Client: What surface does this nanobody cover on its target, a carrier domain-containing protein from a Myxococcales bacterium?

The target sequence: MNELDKVALEALAARVAREPSALVPEQRLEEDLRLGSKGLFLLALEVGDALGRVMTFDALATIRTVGDFMALVRSAPTDDEAFQGEPVPSLVPSFVAASSG

The starting nanobody: DVQLVESGGGLVQAGGSLRVSCAASGRTLGILAMGWFRQAPGKEREFVAAINWRRGSTYYADSVKGRFTISRDSAKNTVYLQMNSLKPEDTAVYYCAALLRLGFRGVYGPDGYNYWGQGTQVTVSS

Folding the sequences together gives this model.
Amino acid sequence: MNELDKVALEALAARVAREPSALVPEQRLEEDLRLGSKGLFLLALEVGDALGRVMTFDALATIRTVGDFMALVRSAPTDDEAFQGEPVPSLVPSFVAASSG
Amino acid sequence: DVQLVESGGGLVQAGGSLRVSCAASGRTLGILAMGWFRQAPGKEREFVAAINWRRGSTYYADSVKGRFTISRDSAKNTVYLQMNSLKPEDTAVYYCAALLRLGFRGVYGPDGYNYWGQGTQVTVSS
């Protein structure tokens, strides 16, 4: 388990009062772990600040499971990438018109 | 819930230097960056500089790069803009702004910043 996954998983586990080993990707954050949107925002703020990654309200609105959260953490741009580059992309793939050039 | 107060503006001759400050107070948890924007009469508010709050990396508009330096004192929740080699076209109201991590939509546009100060006037005479 890499350092990024470890930080994110341990922070989630602490917030939902579980051992990291008891969390599996299919668990639903609100329904199974009782982590509502306020708790999710605080978790994302904590993890994002610790890892220097940008997870926004819009991105967080799209996740429902432990696996979704871990994927978001992995895909989120670093602070510097976000500042130097293009707008932070959505985690949900956008449909691209068939006329790609 | 973040309050920003600028100070240090004034009148200075072209080629001179000036340092403006911005003190942040209130709920500063979750600030991703602090920035400076400026607005001259009849013009749109434009980006000047920003600093990542935790990591200290800095970003500048091309028009000020090499002349202006943004820095921070995290113990005082204060950001500074050192302005050297000032030109008459630098004359503007300078606004401090704070950008929240969860609301991030970009560092260079004013619409991405969540809190603003009231501004401080900088006037550069020839």

Consultant: It covers a hydrophobic patch made of target Phe41, Leu45, Val54, Phe57 and Phe83, along with the target's acidic Asp49, Asp58, Asp79 and Asp80. Numbering is sequential along each chain, with no antibody scheme. All structures and binding outcomes here are computed, and none is measured.

Client: Does Tyr59Arg improve or worsen binding in the first round?

Consultant: It is predicted to improve it. In CDR2, Tyr59 hydrogen-bonds to target Asp80 and rests on target Phe83. Arginine lies against target Phe83 and Gln84 and hydrogen-bonds to their backbone, which probably suits its long reach and donor-rich tip. This becomes the parent sequence, on which further replacements are made.

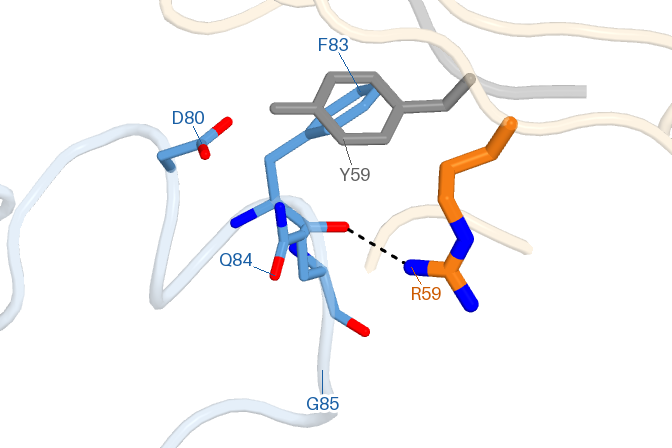
Tyr59Arg, with the old side chain gray, the new one orange, and target Asp80, Phe83, Gln84 and Gly85 blue. These views use one predicted model apiece and draw its polar contacts as dashes; some don't hold up in repeat predictions, and the text doesn't count them.

Client: In what direction, if any, would Ile51Val/Arg101Tyr/Phe104Leu/Gly106Thr move binding?

Consultant: Sharply downward, by prediction, with no reliable placement of the binder. In the parent sequence, CDR3's Arg101 forms salt bridges with target Asp49 and Asp79, while binder Phe104 covers target Val54 and Ala82. Losing that charge and ring could hurt, but the replacements cannot be judged separately.

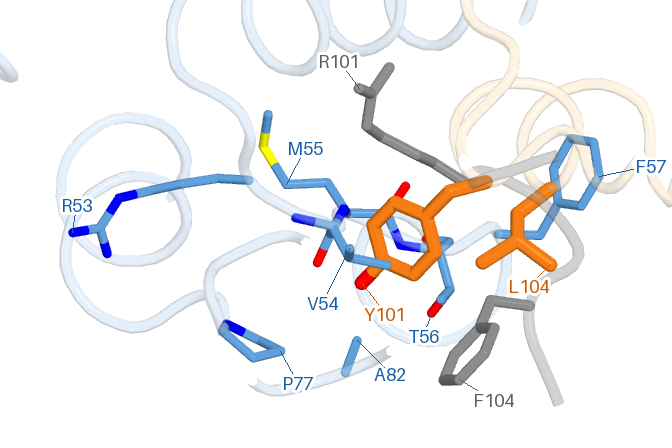
Arg101Tyr/Phe104Leu laid onto the earlier pose, near target Arg53, Val54, Phe57 and Ala82.

Client: What does Ser57Met/Phe104Tyr do to affinity?

Consultant: It leaves predicted affinity about the same, so the parent sequence stays. Binder position 57 trades a hydrogen bond to target Asp80 for packing against target Asp80, Phe83 and Gln84. The tyrosine keeps the old ring's contacts and adds a hydrogen bond to target Ala82's backbone. The effects may be small or may cancel.

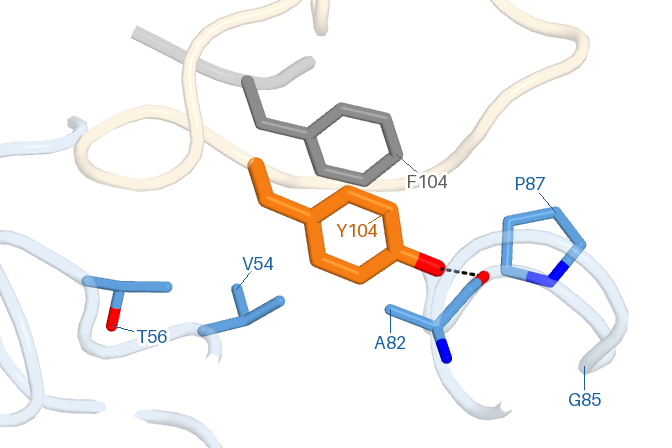
Phe104Tyr beside target Val54, Thr56 and Ala82.

Client: Can you tell me whether Arg55His/Val107Tyr improves or worsens binding?

Consultant: It worsens modelled binding. The histidine sits against target Asp80, which the arginine only grazes, and the tyrosine reaches target Glu86 while staying on target Phe83. However, binder Asn52 loses its hydrogen bond to target Asp80. That loss, or removing positive charge near an acid, may outweigh the added contact.

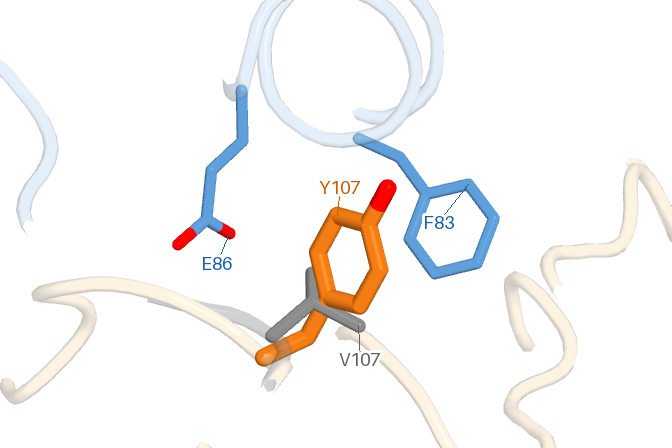
Val107Tyr near target Phe83 and Glu86, with the old binder laid onto the new pose.

Client: Which way would Leu29Lys/Asn52Lys move binding?

Consultant: Far downward, in the predictions. CDR1's Leu29 leans on target Asp49, whereas lysine there finds no lasting partner. Binder Lys52 makes a salt bridge with target Asp80, but the nanobody shifts, and its Leu32 leaves target Val54. A new charge pair apparently cannot pay for the disruption.

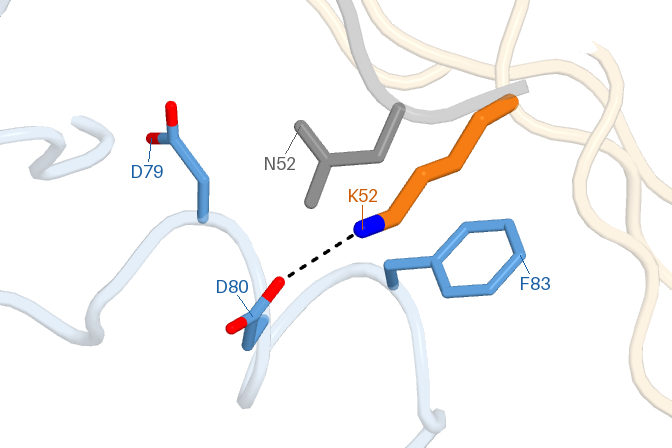
Asn52Lys with target Asp79, Asp80 and Phe83.

Client: How does Ser57Met/Gly103Ser affect affinity?

Consultant: It raises predicted affinity and becomes the parent sequence. Methionine again exchanges serine's hydrogen bond for contact with target Asp80, Phe83 and Gln84. Binder Ser103 settles against target Phe57, which glycine hardly reaches, and binder Arg55 gains a salt bridge with target Asp80. Fuller packing may explain the gain, though neither replacement appears alone.

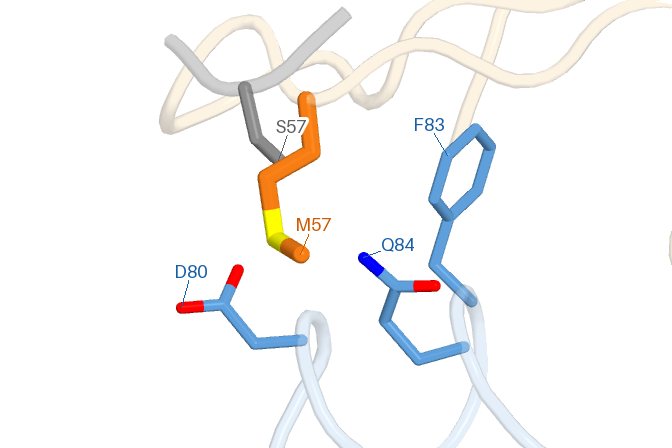
Ser57Met with target Asp80, Phe83 and Gln84.

Client: Is binding better or worse with Leu100Ser?

Consultant: Worse, as computed. Neither side chain at this CDR3 position holds a steady contact with the target, and the binder even gains hydrogen bonds elsewhere. The contacts don't explain this result.

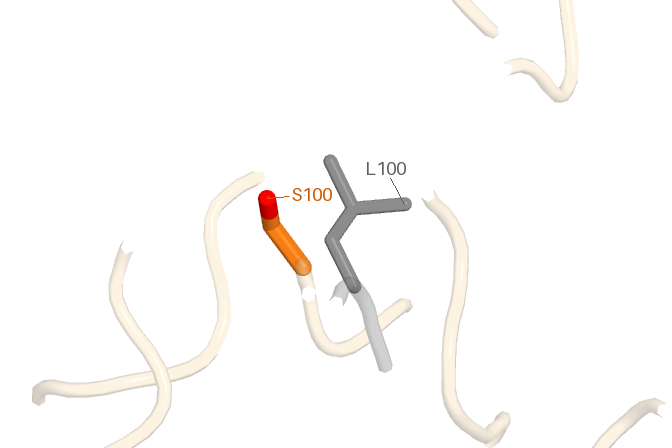
Leu100Ser, with no target residue close enough to draw.

Client: In what direction does Phe104Met take binding?

Consultant: Downward, the predictions say. Methionine keeps the ring's partners, target Val54 and Ala82, and also reaches target Pro77, Glu81 and Glu86. Yet binder Leu32 comes off target Val54, and binder Asn52 loses its hydrogen bond to target Asp80. A rigid ring may support the surrounding interface better than a flexible chain.

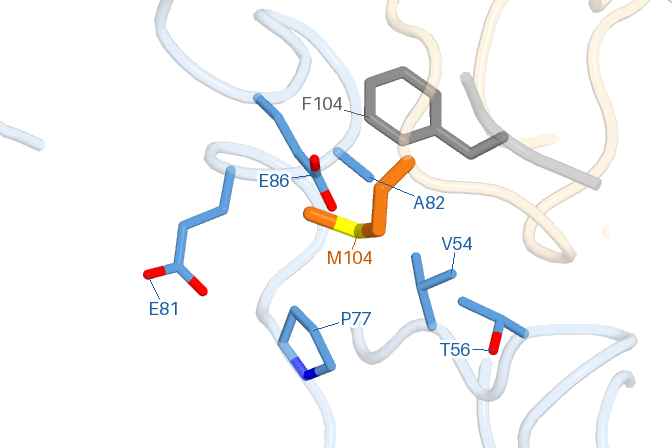
Phe104Met near target Val54, Pro77, Ala82 and Glu86, with the old binder laid onto the new pose.

Client: What happens to affinity with Ile51Trp/Phe104Tyr?

Consultant: Predicted affinity drops greatly. Tryptophan, like isoleucine, only brushes target Phe83, and tyrosine again bonds to target Ala82's backbone. The pose moves, and binder Asn52 loses its bond to target Asp80. Since Phe104Tyr is part of an earlier neutral pair, tryptophan's bulk in this setting is a plausible but unproven cause.

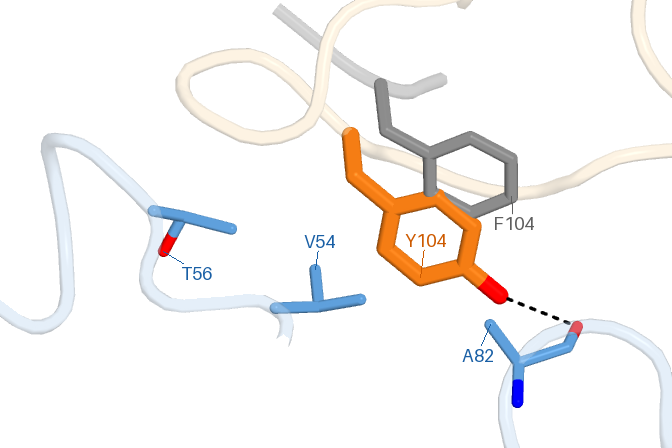
Phe104Tyr with target Val54, Thr56 and Ala82.

Client: Does Gly30Arg/Ala50Lys improve or worsen binding in the next round?

Consultant: It is expected to worsen it severely, and no dependable complex emerges. Binder Gly30 skims target Leu45 and Asp49, while binder Ala50 sits against target Phe83. Long charged side chains may not fit at one or both of these sites.

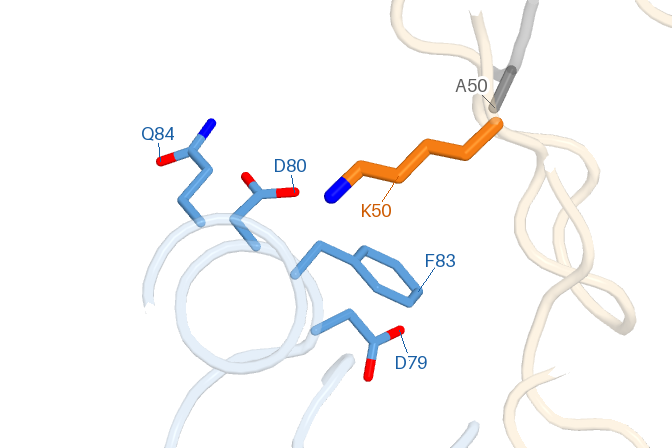
Ala50Lys with target Asp79, Asp80, Phe83 and Gln84.

Client: Where would Leu32Asn/Ile51Lys/Asn52Val/Leu102Met move binding?

Consultant: Steeply downward, as modelled, with the pose too uncertain to read. In the parent sequence, Leu32 contacts target Val54 and Asp79, Asn52 bonds to target Asp80, and Leu102 nestles against target Leu45 and Phe57. Disturbing this packing and hydrogen bonding together is probably costly, but no single replacement can be blamed.

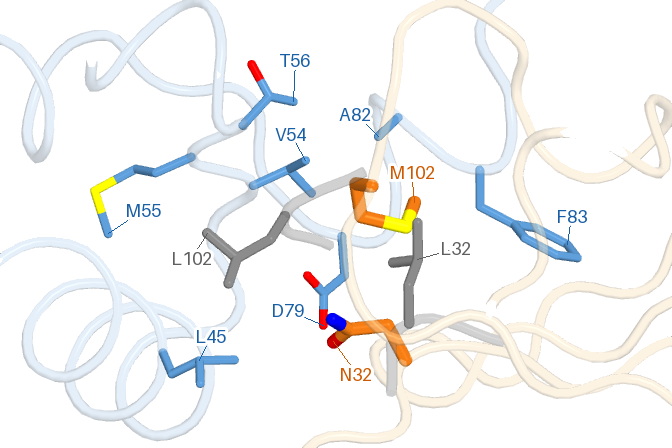
Leu32Asn/Leu102Met laid onto the earlier pose, near target Leu45, Val54, Asp79 and Phe83.

Client: What does Ile51Trp/Leu100Ser/Phe104Tyr/Tyr108Gly do to affinity?

Consultant: It raises computed affinity, and all four enter the parent sequence. Binder Tyr104 adds contact with target Thr56 and a hydrogen bond to target Ala82's backbone, while the other new residues only graze the target. The pose shifts, binder Gly30 bonds to target Asp49, and binder Asn52 switches from target Asp80 to Asp79.

Leu100Ser and Ile51Trp/Phe104Tyr each lose against the same parent sequence, so context matters. Removing the binder's Tyr108 ring might let the loops accommodate them, but Tyr108Gly is not seen alone.

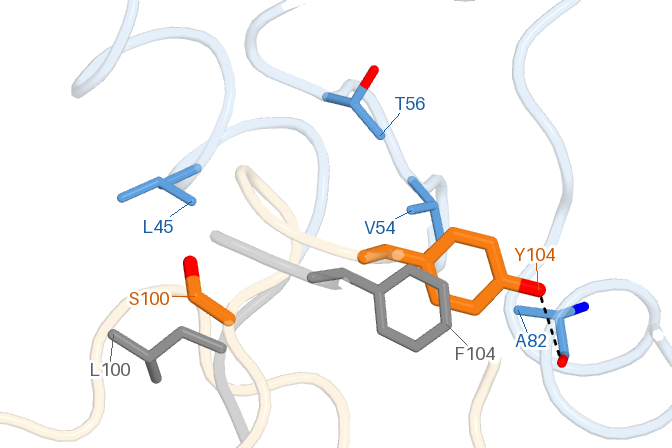
Leu100Ser/Phe104Tyr with target Leu45, Val54, Thr56 and Ala82.

Client: Can you tell me whether Arg101Asn helps or harms binding?

Consultant: It harms predicted binding greatly. Arginine pairs with target Asp49 and Asp79 and hydrogen-bonds to the backbone of target Gly48 and Arg53. Short, neutral asparagine merely rests on target Val54. The nanobody shifts and its Arg54 takes up those acids without rescuing the result, suggesting that the charge's placement matters.

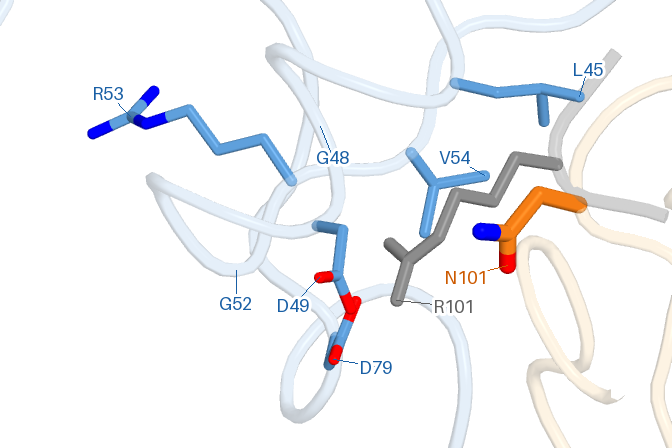
Arg101Asn among target Gly48, Asp49, Arg53, Val54 and Asp79.

Client: In what direction, if any, would Leu29Arg/Arg105Gln move binding?

Consultant: Strongly downward, by prediction, leaving no trustworthy pose. Binder Leu29 now lies on target Leu45, and binder Arg105 has a salt bridge with target Asp58 and backbone hydrogen bonding with target Val88. The pair puts charge at a hydrophobic contact and removes it beside an acid; either could be responsible.

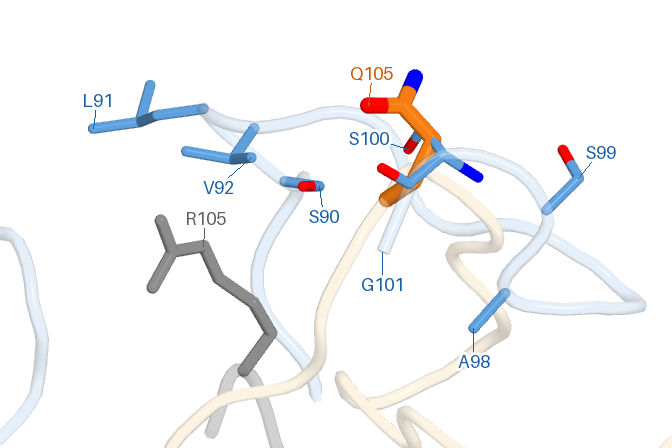
Arg105Gln laid onto the earlier pose, near target Ser90, Leu91 and Val92.

Client: How does affinity respond to Thr28Ile/Asn52Met/Ser103Arg/Gly112Ser?

Consultant: It is predicted to fall. Methionine lies against target Asp79, Asp80 and Phe83 but lacks asparagine's hydrogen bond to target Asp79. The arginine meets target Phe57, and the other new residues have no stable target partner. The lost polar contact may matter, though this round doesn't isolate it.

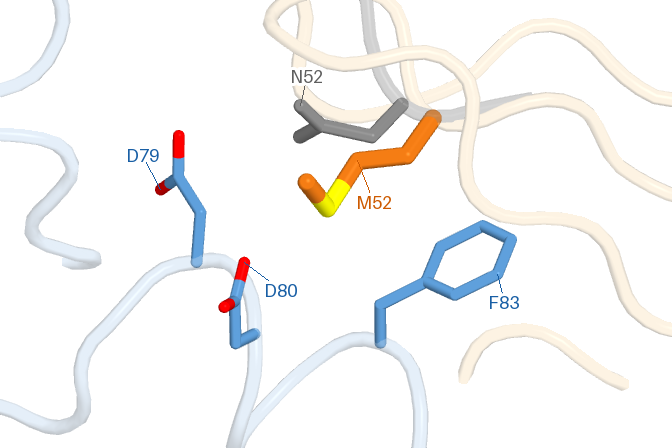
Asn52Met with target Asp79, Asp80 and Phe83.

Client: Does Leu102Phe/Pro110Asp improve or worsen binding?

Consultant: It worsens expected binding greatly, and the binder cannot be placed with confidence. Its Leu102 fits against target Phe41, Leu45 and Phe57, where a ring may be too large. Its Pro110 has no regular target contact, but replacing a proline could also unsettle CDR3.

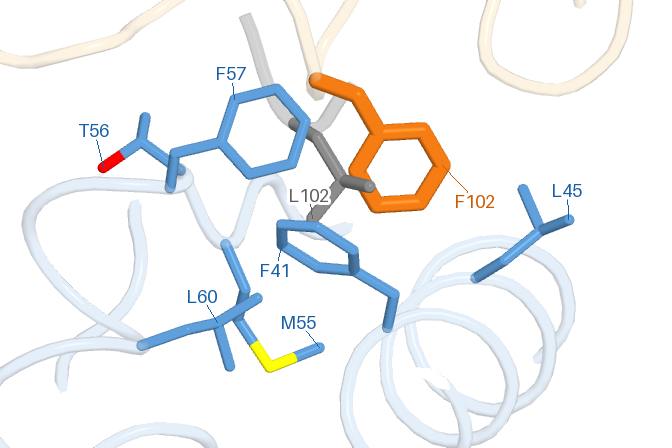
Leu102Phe among target Phe41, Leu45, Phe57 and Leu60.

Client: Which way does Arg54His/Ser100Phe/Arg101Trp/Asp111Lys send binding?

Consultant: Far downward, as computed, with a shifted pose. Tryptophan spreads over target Leu45, Val54 and their neighbours but forfeits the salt bridges to target Asp49 and Asp79. Histidine loses arginine's hydrogen bonds to the backbone of target Asp49 and Ala50, and the other replacements give up only faint contacts. Extra hydrophobic packing seems not to make up for these polar losses.

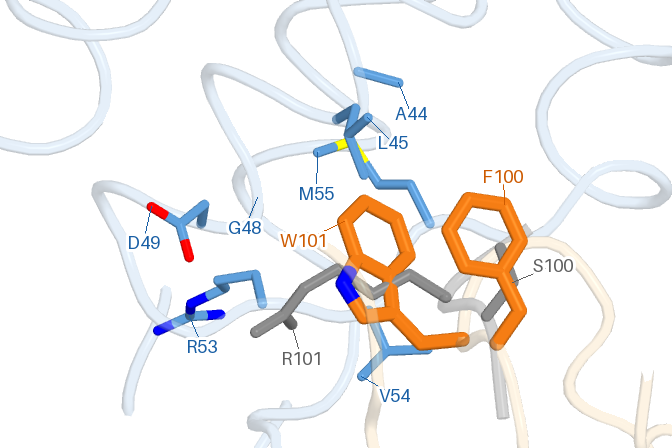
Ser100Phe/Arg101Trp with target Leu45, Gly48, Asp49, Val54 and Met55.

Client: Which design is best overall?

Consultant: The one carrying Ile51Trp/Ser57Met/Tyr59Arg/Leu100Ser/Gly103Ser/Phe104Tyr/Tyr108Gly. Its predicted binding is far better than the starting nanobody's, and its interface is modelled with confidence.

Its sequence: DVQLVESGGGLVQAGGSLRVSCAASGRTLGILAMGWFRQAPGKEREFVAAWNWRRGMTRYADSVKGRFTISRDSAKNTVYLQMNSLKPEDTAVYYCAALSRLSYRGVGGPDGYNYWGQGTQVTVSS

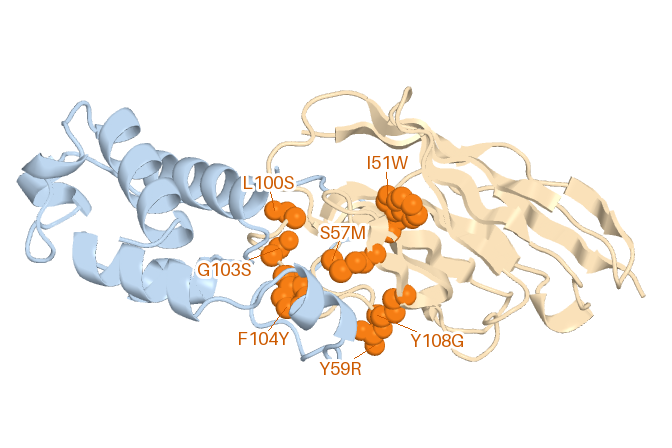
The whole final complex, with the target pale blue, the binder pale orange, and side chains that differ from the start as orange spheres.

Client: What does this target want from a binder?

Consultant: The predictions favor arginines placed to meet its acids and backbone. The clearest cases are binder Arg101, at target Asp49 and Asp79, and binder Arg59, at the backbone around target Phe83. Binder Arg54 and Arg105 look useful too, though that evidence comes from combined replacements.

They also favor well-fitted hydrophobic contacts: an aromatic ring at binder position 104 over target Val54 and Ala82 and, less certainly, binder Leu102 against target Phe57 and binder Leu32 on target Val54. Around target Asp79, Asp80 and Phe83, the favored binder has a small Ala50, a hydrogen-bonding Asn52 and a flexible Met57.

The predictions argue against removing those arginines or that ring and, more tentatively, against long positive side chains at binder positions 29, 30, 50 and 52. Added charge or contact alone is not enough, and replacements at binder positions 51 and 100 are favored only in the combination that includes Phe104Tyr and Tyr108Gly.